# A minibinder for a Fusarium BTB domain-containing protein

The target, a BTB domain-containing protein from Fusarium: MEARGTGENTSQRVQSMVMLVLAGPKVLLLPEKTIDKYPDFATRFVTVPDGKKLDLTTWPTGVVHVLVMFLFTGTYQDLHELGKDELELYDEPEAMLHRVLQTYLLATLCGLDRLIQLAVHVFDVTSRSMSLPGVLLVLSGSNVTFDNEHFELMHNLVQRASRVGWEAELDEGLGTYRLALKNDGTIFGALFSHILEQRARIRDLMHENERLTDRLDSERWLD

The starting design, a minibinder of 63 residues: MKLLMKIIEINGKEIPIEITGTKKQIYIYATAQLRVLYKDGQITEEQLEENLKKVEEKVKEFS

Predicted starting complex, target first:
Amino acid sequence: MEARGTGENTSQRVQSMVMLVLAGPKVLLLPEKTIDKYPDFATRFVTVPDGKKLDLTTWPTGVVHVLVMFLFTGTYQDLHELGKDELELYDEPEAMLHRVLQTYLLATLCGLDRLIQLAVHVFDVTSRSMSLPGVLLVLSGSNVTFDNEHFELMHNLVQRASRVGWEAELDEGLGTYRLALKNDGTIFGALFSHILEQRARIRDLMHENERLTDRLDSERWLD
Amino acid sequence: MKLLMKIIEINGKEIPIEITGTKKQIYIYATAQLRVLYKDGQITEEQLEENLKKVEEKVKEFS
Repeated sequence: MEARGTGENTSQRVQSMVMLVLAGPKVLLLPEKTIDKYPDFATRFVTVPDGKKLDLTTWPTGVVHVLVMFLFTGTYQDLHELGKDELELYDEPEAMLHRVLQTYLLATLCGLDRLIQLAVHVFDVTSRSMSLPGVLLVLSGSNVTFDNEHFELMHNLVQRASRVGWEAELDEGLGTYRLALKNDGTIFGALFSHILEQRARIRDLMHENERLTDRLDSERWLD
Repeated sequence: MKLLMKIIEINGKEIPIEITGTKKQIYIYATAQLRVLYKDGQITEEQLEENLKKVEEKVKEFS
């Protein structure tokens, strides 16, 4: 209803507004028409005596920034415009990947399908510039609980792990991160560790098959 | 820091702009909101430029 002023504010001359509550008890008013474009997102606002509010205080400033700029522009705009210190974090692939992952999670919670798509794309691009162990370290540190709903993020990583020459990728990174992945309480950590163990087992079986084949060829003494 | 502004649309409706944050957050979000209003035809280009100047002036007063 009319959250601003008196008199004329009880009329239809004041645009209907909703409120985002941000970290450090910050406030951003948005026209309700901005939110009406996203019906699933609109359901996330809680009706209180002063109007409608969505509490984002638990989310990092950079993640909320991406959300707010998406609501205004329909595009994915990262944090770099907030300051030098934020810009330095933005230039680091690990920090950017963590922020994109958190943005994906917030977008999923908010039902913002287009922002989810944009975040998955940025995640894929950012993760391709990183070593696979580096990506796994970020995911392990994020404390994200994965299930079937997050598979679009994980699909590309599983596919990448399946395509890369596993003796090189496993040897280079696995020794550094193996215990962290196995001690990770997330479903993703357990599943990815299991995949790596199965690939190692397959490699061992292929090696034994080569050994047995060589022995059979030698025993036949044909040429 | 806090920015309070009221924008009168072409149709006569009022849109409050209320943002609490750092100087940079206020500048970025207020200017983005004004540009959306212009793009959607709710304010004129002259109103956009006038209000962008007001945002700059108000942000400079923060210290």

The site has two parts. The binder's second strand makes backbone hydrogen bonds with target Arg13, Gln15, Val27 and Leu29, while its first helix covers a largely hydrophobic patch formed by target His65, Val68, Met69, Phe72 and Leu82. Nothing here comes from an assay: all structures and effects on binding are a model's predictions.

Each step swaps one or two binder residues in the best design so far and is judged against that design. Residues belong to the binder unless labelled as the target's.

## The strands beside target Gln15

Step 1 makes the swap p.Glu9Asp in the first strand, which is predicted to boost affinity greatly. Glu9 only grazes target Gln15, whereas Asp9 hydrogen bonds to it, probably because the shorter side chain places its carboxylate better. Gln42 also gains a hydrogen bond to target Gln15, and Pro16 settles against target Val14. Asp9 is carried forward.

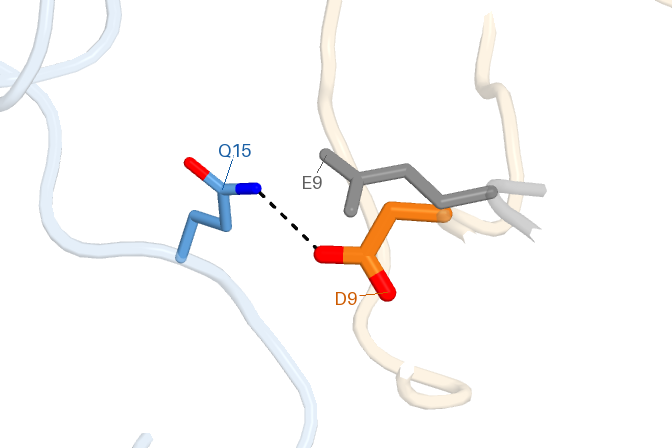
The p.Glu9Asp swap beside target Gln15, with the old side chain gray, the new one orange and the target blue. Each close-up shows one of several predicted models, with close polar atoms joined by dashes; a bond that most other predictions lack is treated as absent in the text.

In step 2, with p.Glu14Asp in the second strand, predicted binding is essentially preserved. Both residues touch target Val14 and hydrogen bond to target Arg13 and Gln15. These bonds join backbone to backbone, which may explain why shortening the side chain matters little. Glu14 stays.

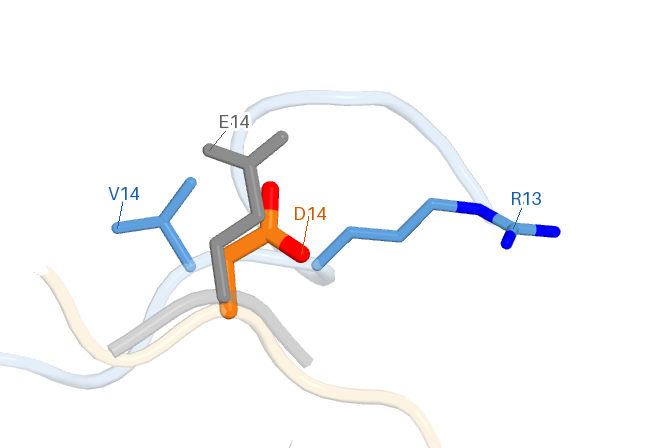
The p.Glu14Asp swap with target Arg13 and Val14.

## The helix and loop near target Pro31

For step 3, p.Gln33His in the first helix, the model expects binding to fall sharply. Gln33 rests on target Phe72 and hydrogen bonds to the backbone of target Leu29. Histidine touches target Phe72 and Pro31 but loses that bond, perhaps because its ring cannot match the reach of the flexible amide. Elsewhere, Tyr29 gains contact with target Leu28, while Ile28 parts from target Leu82. Gln33 is kept.

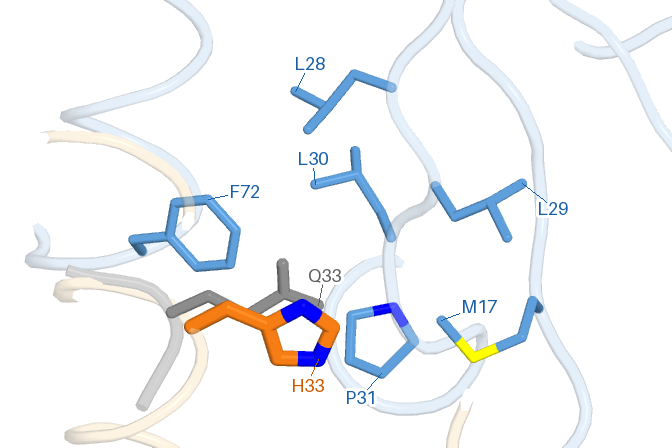
The p.Gln33His swap among target Leu29, Pro31 and Phe72.

If p.Gln42Tyr is made, as in step 4, the design is expected to bind less well. This loop position trades its hydrogen bond to target Gln15 for packing against target Gln15, Pro31 and Lys33. The broader contact apparently does not repay the lost bond, and the swap is dropped.

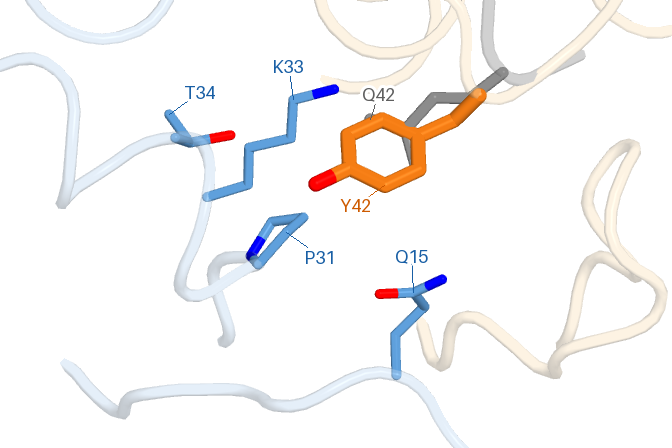
The p.Gln42Tyr swap near target Gln15, Pro31 and Lys33.

## Around the target strand from Pro25 to Leu29

Step 5 introduces p.Thr20Asp in the second strand, and its computed effect is roughly neutral. Either residue lies against target Lys26 and pairs with the backbone of target Lys26 and Val27. Ile19 gains contact with target Pro25, and Gln25 a hydrogen bond to the backbone of target Gly24, without evident benefit. Thr20 stays.

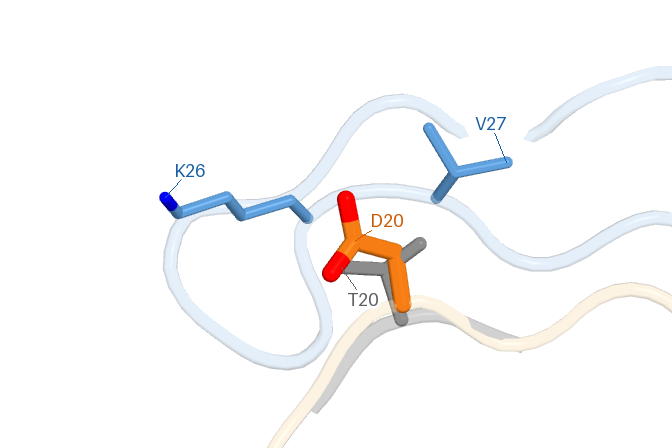
The p.Thr20Asp swap with target Lys26 and Val27.

The step 6 variant, combining p.Glu18Asp and p.Tyr29Arg, is modelled as a far worse binder than the best design so far. Glu18 lies against target Val27 and Leu29, pairing with the latter's backbone. From the helix, Tyr29 hydrogen bonds to target His65 and packs against it and target Val68 and Met69. Arginine plausibly suits that patch poorly, but the variant cannot be placed reliably and either swap could be responsible. Neither is kept.

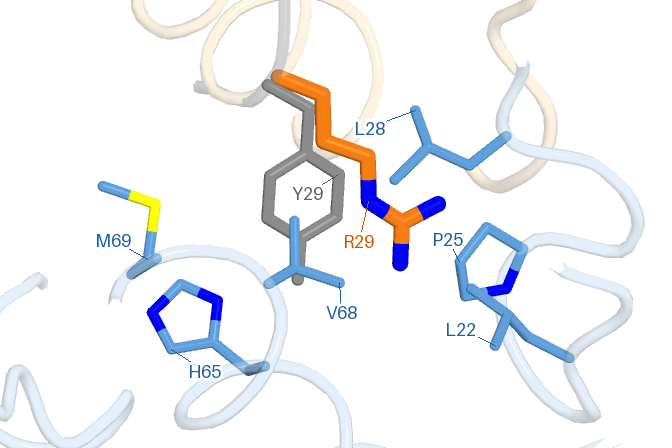
The p.Tyr29Arg swap, overlaid on the earlier pose, with target His65, Val68 and Met69.

Step 7 pairs p.Thr22His with p.Tyr29Ile, which together severely compromise predicted affinity. Thr22, in a loop, has no consistent target contact, and the variant's position is uncertain. Isoleucine lacks tyrosine's ring and hydroxyl, so hydrophobicity alone may be insufficient at position 29, although the accompanying swap prevents a firm conclusion. Both are discarded.

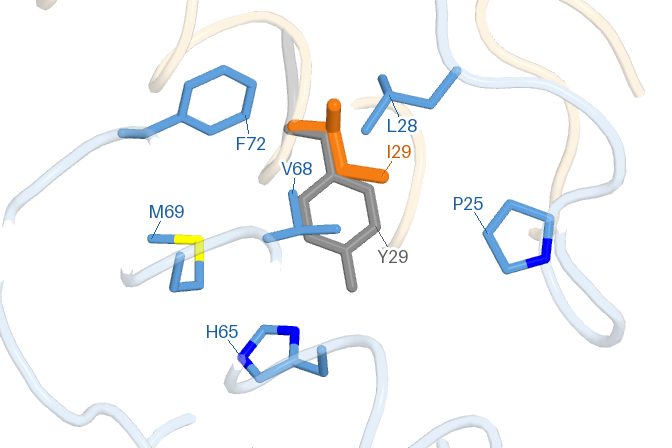
The p.Tyr29Ile swap, overlaid on the earlier pose, with target His65, Val68, Met69 and Phe72.

In step 8, with p.Gln25Arg in the first helix, modelled binding is greatly impaired. Gln25 rests against target Pro25 in the best design so far, while the variant has no dependable binding geometry. A long, positive side chain may be crowded here or repelled by target Lys26. Arginine is not adopted.

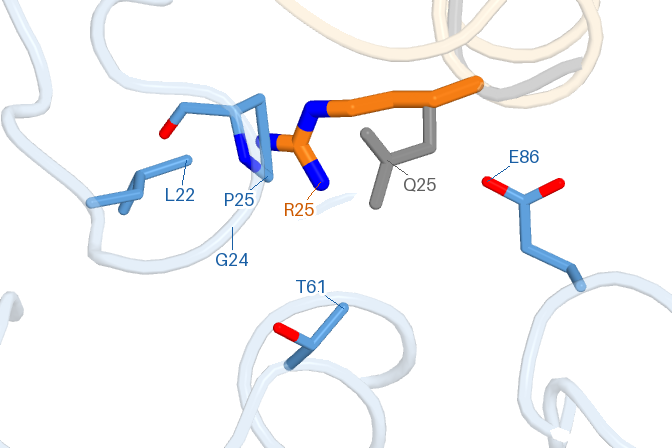
The p.Gln25Arg swap, overlaid on the earlier pose, near target Pro25, Thr61 and Glu86.

## The surroundings of target Arg13 and Gln15

For step 9, p.Gln42Phe, the model expects binding to fall. Like tyrosine, phenylalanine contacts target Gln15, Pro31 and Lys33 without making glutamine's hydrogen bond. The agreement between the two rings suggests that this position benefits more from a polar bond than from added surface. Gln42 stays.

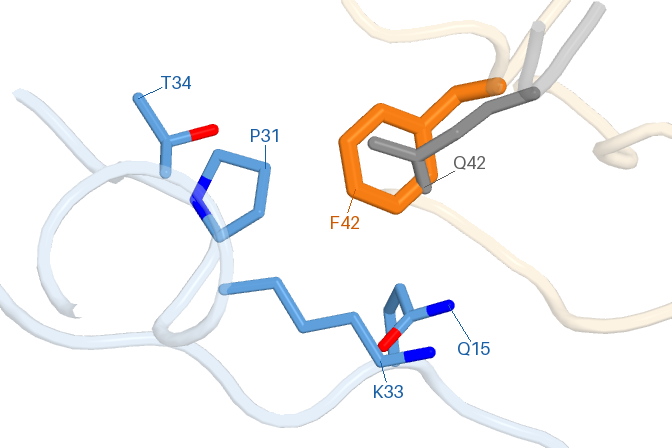
The p.Gln42Phe swap near target Gln15, Pro31 and Lys33.

If p.Asp9Glu and p.Glu14Lys are made together, as in step 10, the design is expected to bind far worse. No trustworthy complex emerges. The first swap reverses step 1, removing the aspartate that bonds to target Gln15, and could account for the loss alone. Lys14 would bring positive charge near target Arg13, but its share is unknown. Both are dropped.

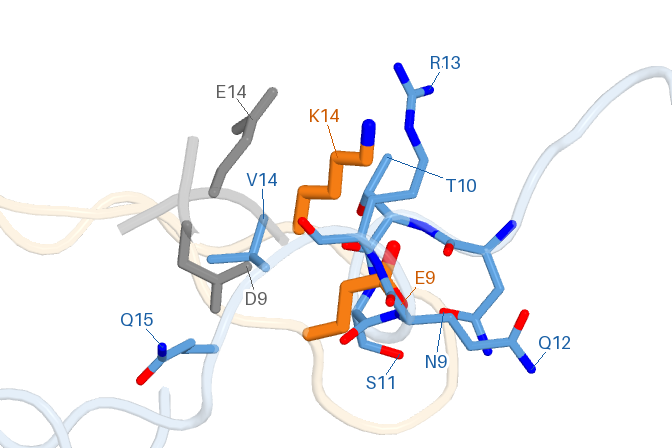
The p.Asp9Glu and p.Glu14Lys swaps, overlaid on the earlier pose, along target Gln12 to Gln15.

Step 11 combines p.Asp9Thr and p.Glu14Leu, and the computed effect is strongly unfavorable. Again the binder's placement is unresolved. Threonine may fail to reproduce the bond from Asp9 to target Gln15, while leucine could in principle retain the backbone pairing of Glu14. Their effects cannot be separated, and neither is retained.

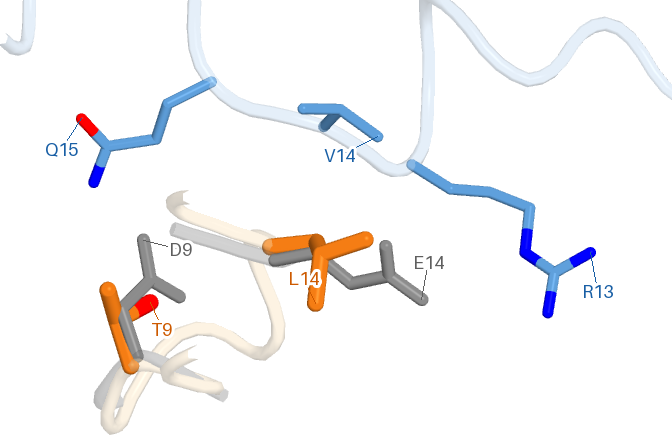
The p.Asp9Thr and p.Glu14Leu swaps, overlaid on the earlier pose, with target Arg13, Val14 and Gln15.

## The helix face and the interface rim

The step 12 variant, p.Ala32Phe, is predicted to be a much poorer binder than the best design so far. Ala32 sits directly against target Phe72, and the variant yields no convincing arrangement. A large ring probably cannot fit where a methyl group lets the helices approach closely. Ala32 stays.

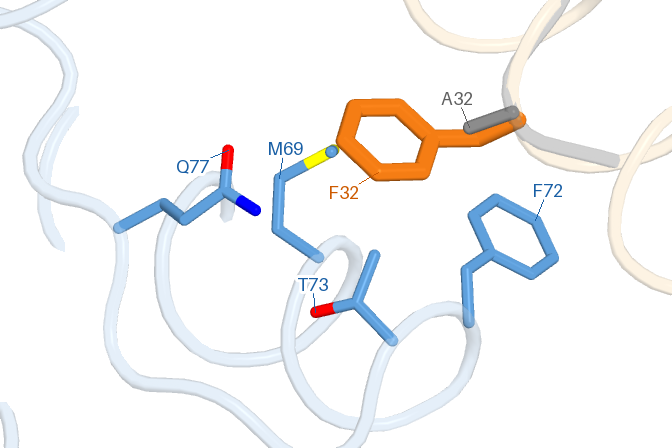
The p.Ala32Phe swap, overlaid on the earlier pose, with target Met69, Phe72 and Thr73.

Step 13 joins p.Lys13Gln to p.Lys24Ile, and the pair sharply reduces predicted affinity. Lys13, in the second strand, lies along target Arg13 and Gln15, while Lys24, in the helix, only brushes target Leu82 and Gly83. The variant cannot be positioned with confidence, and these modest contacts do not explain so large a loss. Neither swap is kept.

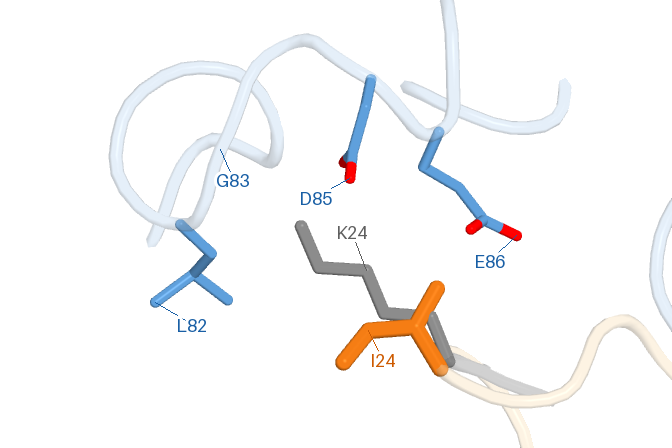
The p.Lys24Ile swap, overlaid on the earlier pose, near target Leu82, Gly83, Asp85 and Glu86.

In step 14, with p.Thr22Lys and p.Gln42Tyr, computed binding is badly impaired. Tyr42 touches target Gln15 and Lys33 but again lacks the hydrogen bond. Tyrosine alone costs less in step 4, suggesting that Lys22 adds a penalty. The contacts do not show why, since neither residue at position 22 engages the target steadily. Both swaps are set aside.

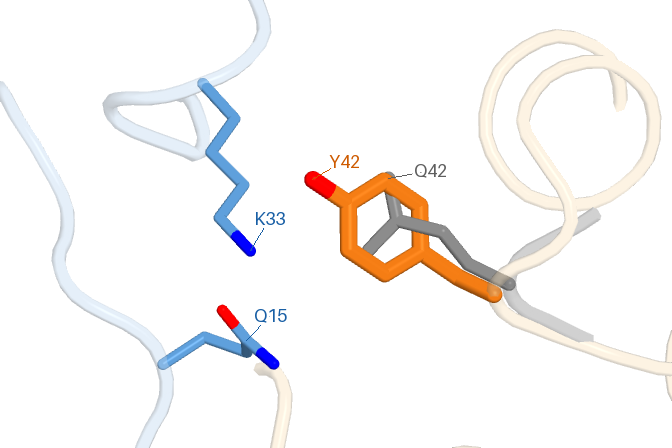
The p.Gln42Tyr swap with target Gln15 and Lys33.

For step 15, p.Gln25Glu, the model expects binding to rise. Where glutamine leans on target Pro25, the similarly sized glutamate forms a salt bridge with target Lys26. Read alongside the arginine of step 8, this suggests a preference for negative charge here. Glu25 is carried forward.

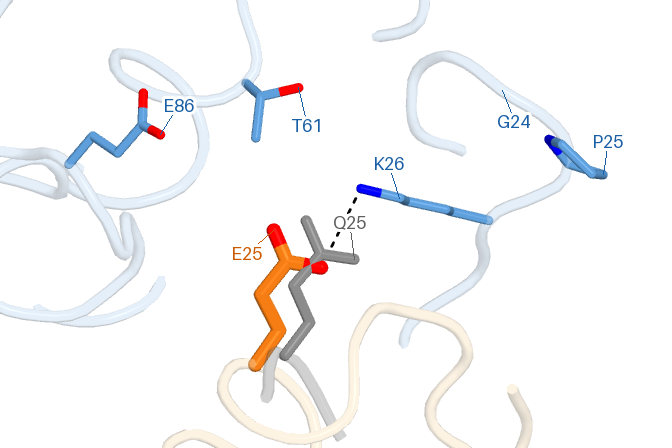
The p.Gln25Glu swap near target Gly24, Pro25 and Lys26.

If p.Lys13Glu and p.Val36Ser are made, as in step 16, the design is expected to bind better. Glu13 keeps lysine's packing against target Arg13 and Gln15 and adds a salt bridge to that arginine. In the helix, Ser36 touches target Phe72 as valine does. Target Gln12 also gains a hydrogen bond with the Gly12 backbone and a contact with Glu14. The charge reversal is a plausible explanation, but neither swap is tested alone. Both are kept.

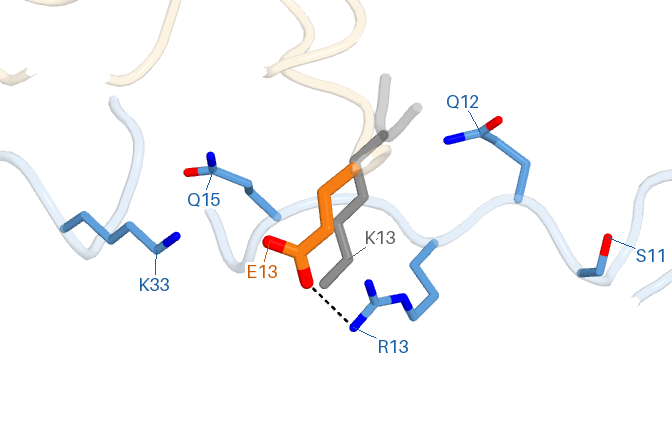
The p.Lys13Glu swap near target Gln12, Arg13 and Gln15.

## The whole interface

The best design overall carries p.Glu9Asp, p.Lys13Glu, p.Gln25Glu and p.Val36Ser, and is predicted to bind far better than the start, with a confidently modelled interface.

Its sequence is: MKLLMKIIDINGEEIPIEITGTKKEIYIYATAQLRSLYKDGQITEEQLEENLKKVEEKVKEFS

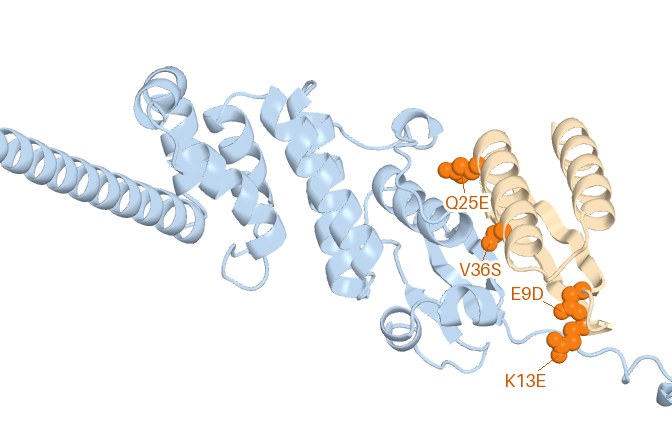
The final complex, with the target pale blue, the binder pale orange and the side chains that differ from the start as orange spheres.

The predictions favor a binder that pairs its strand with the target backbone through positions 14, 18 and 20, with aspartate tolerated at 14 or 20. Its helix covers the hydrophobic patch with Ile28, Tyr29 and a small residue at 32, although the case for tyrosine rests on its contacts and on paired swaps.

Around this core, the model prefers well-placed polar groups: aspartate at 9 and glutamine at 42 for target Gln15, and glutamine at 33 for the backbone of target Leu29. It also favors acids facing the target's basic residues, with glutamate at 25 for target Lys26 and, less certainly, at 13 for target Arg13. The predictions argue against a bulky ring at 32, arginine at 25, the longer glutamate at 9, and rings that replace the hydrogen-bonding glutamines at 33 and 42.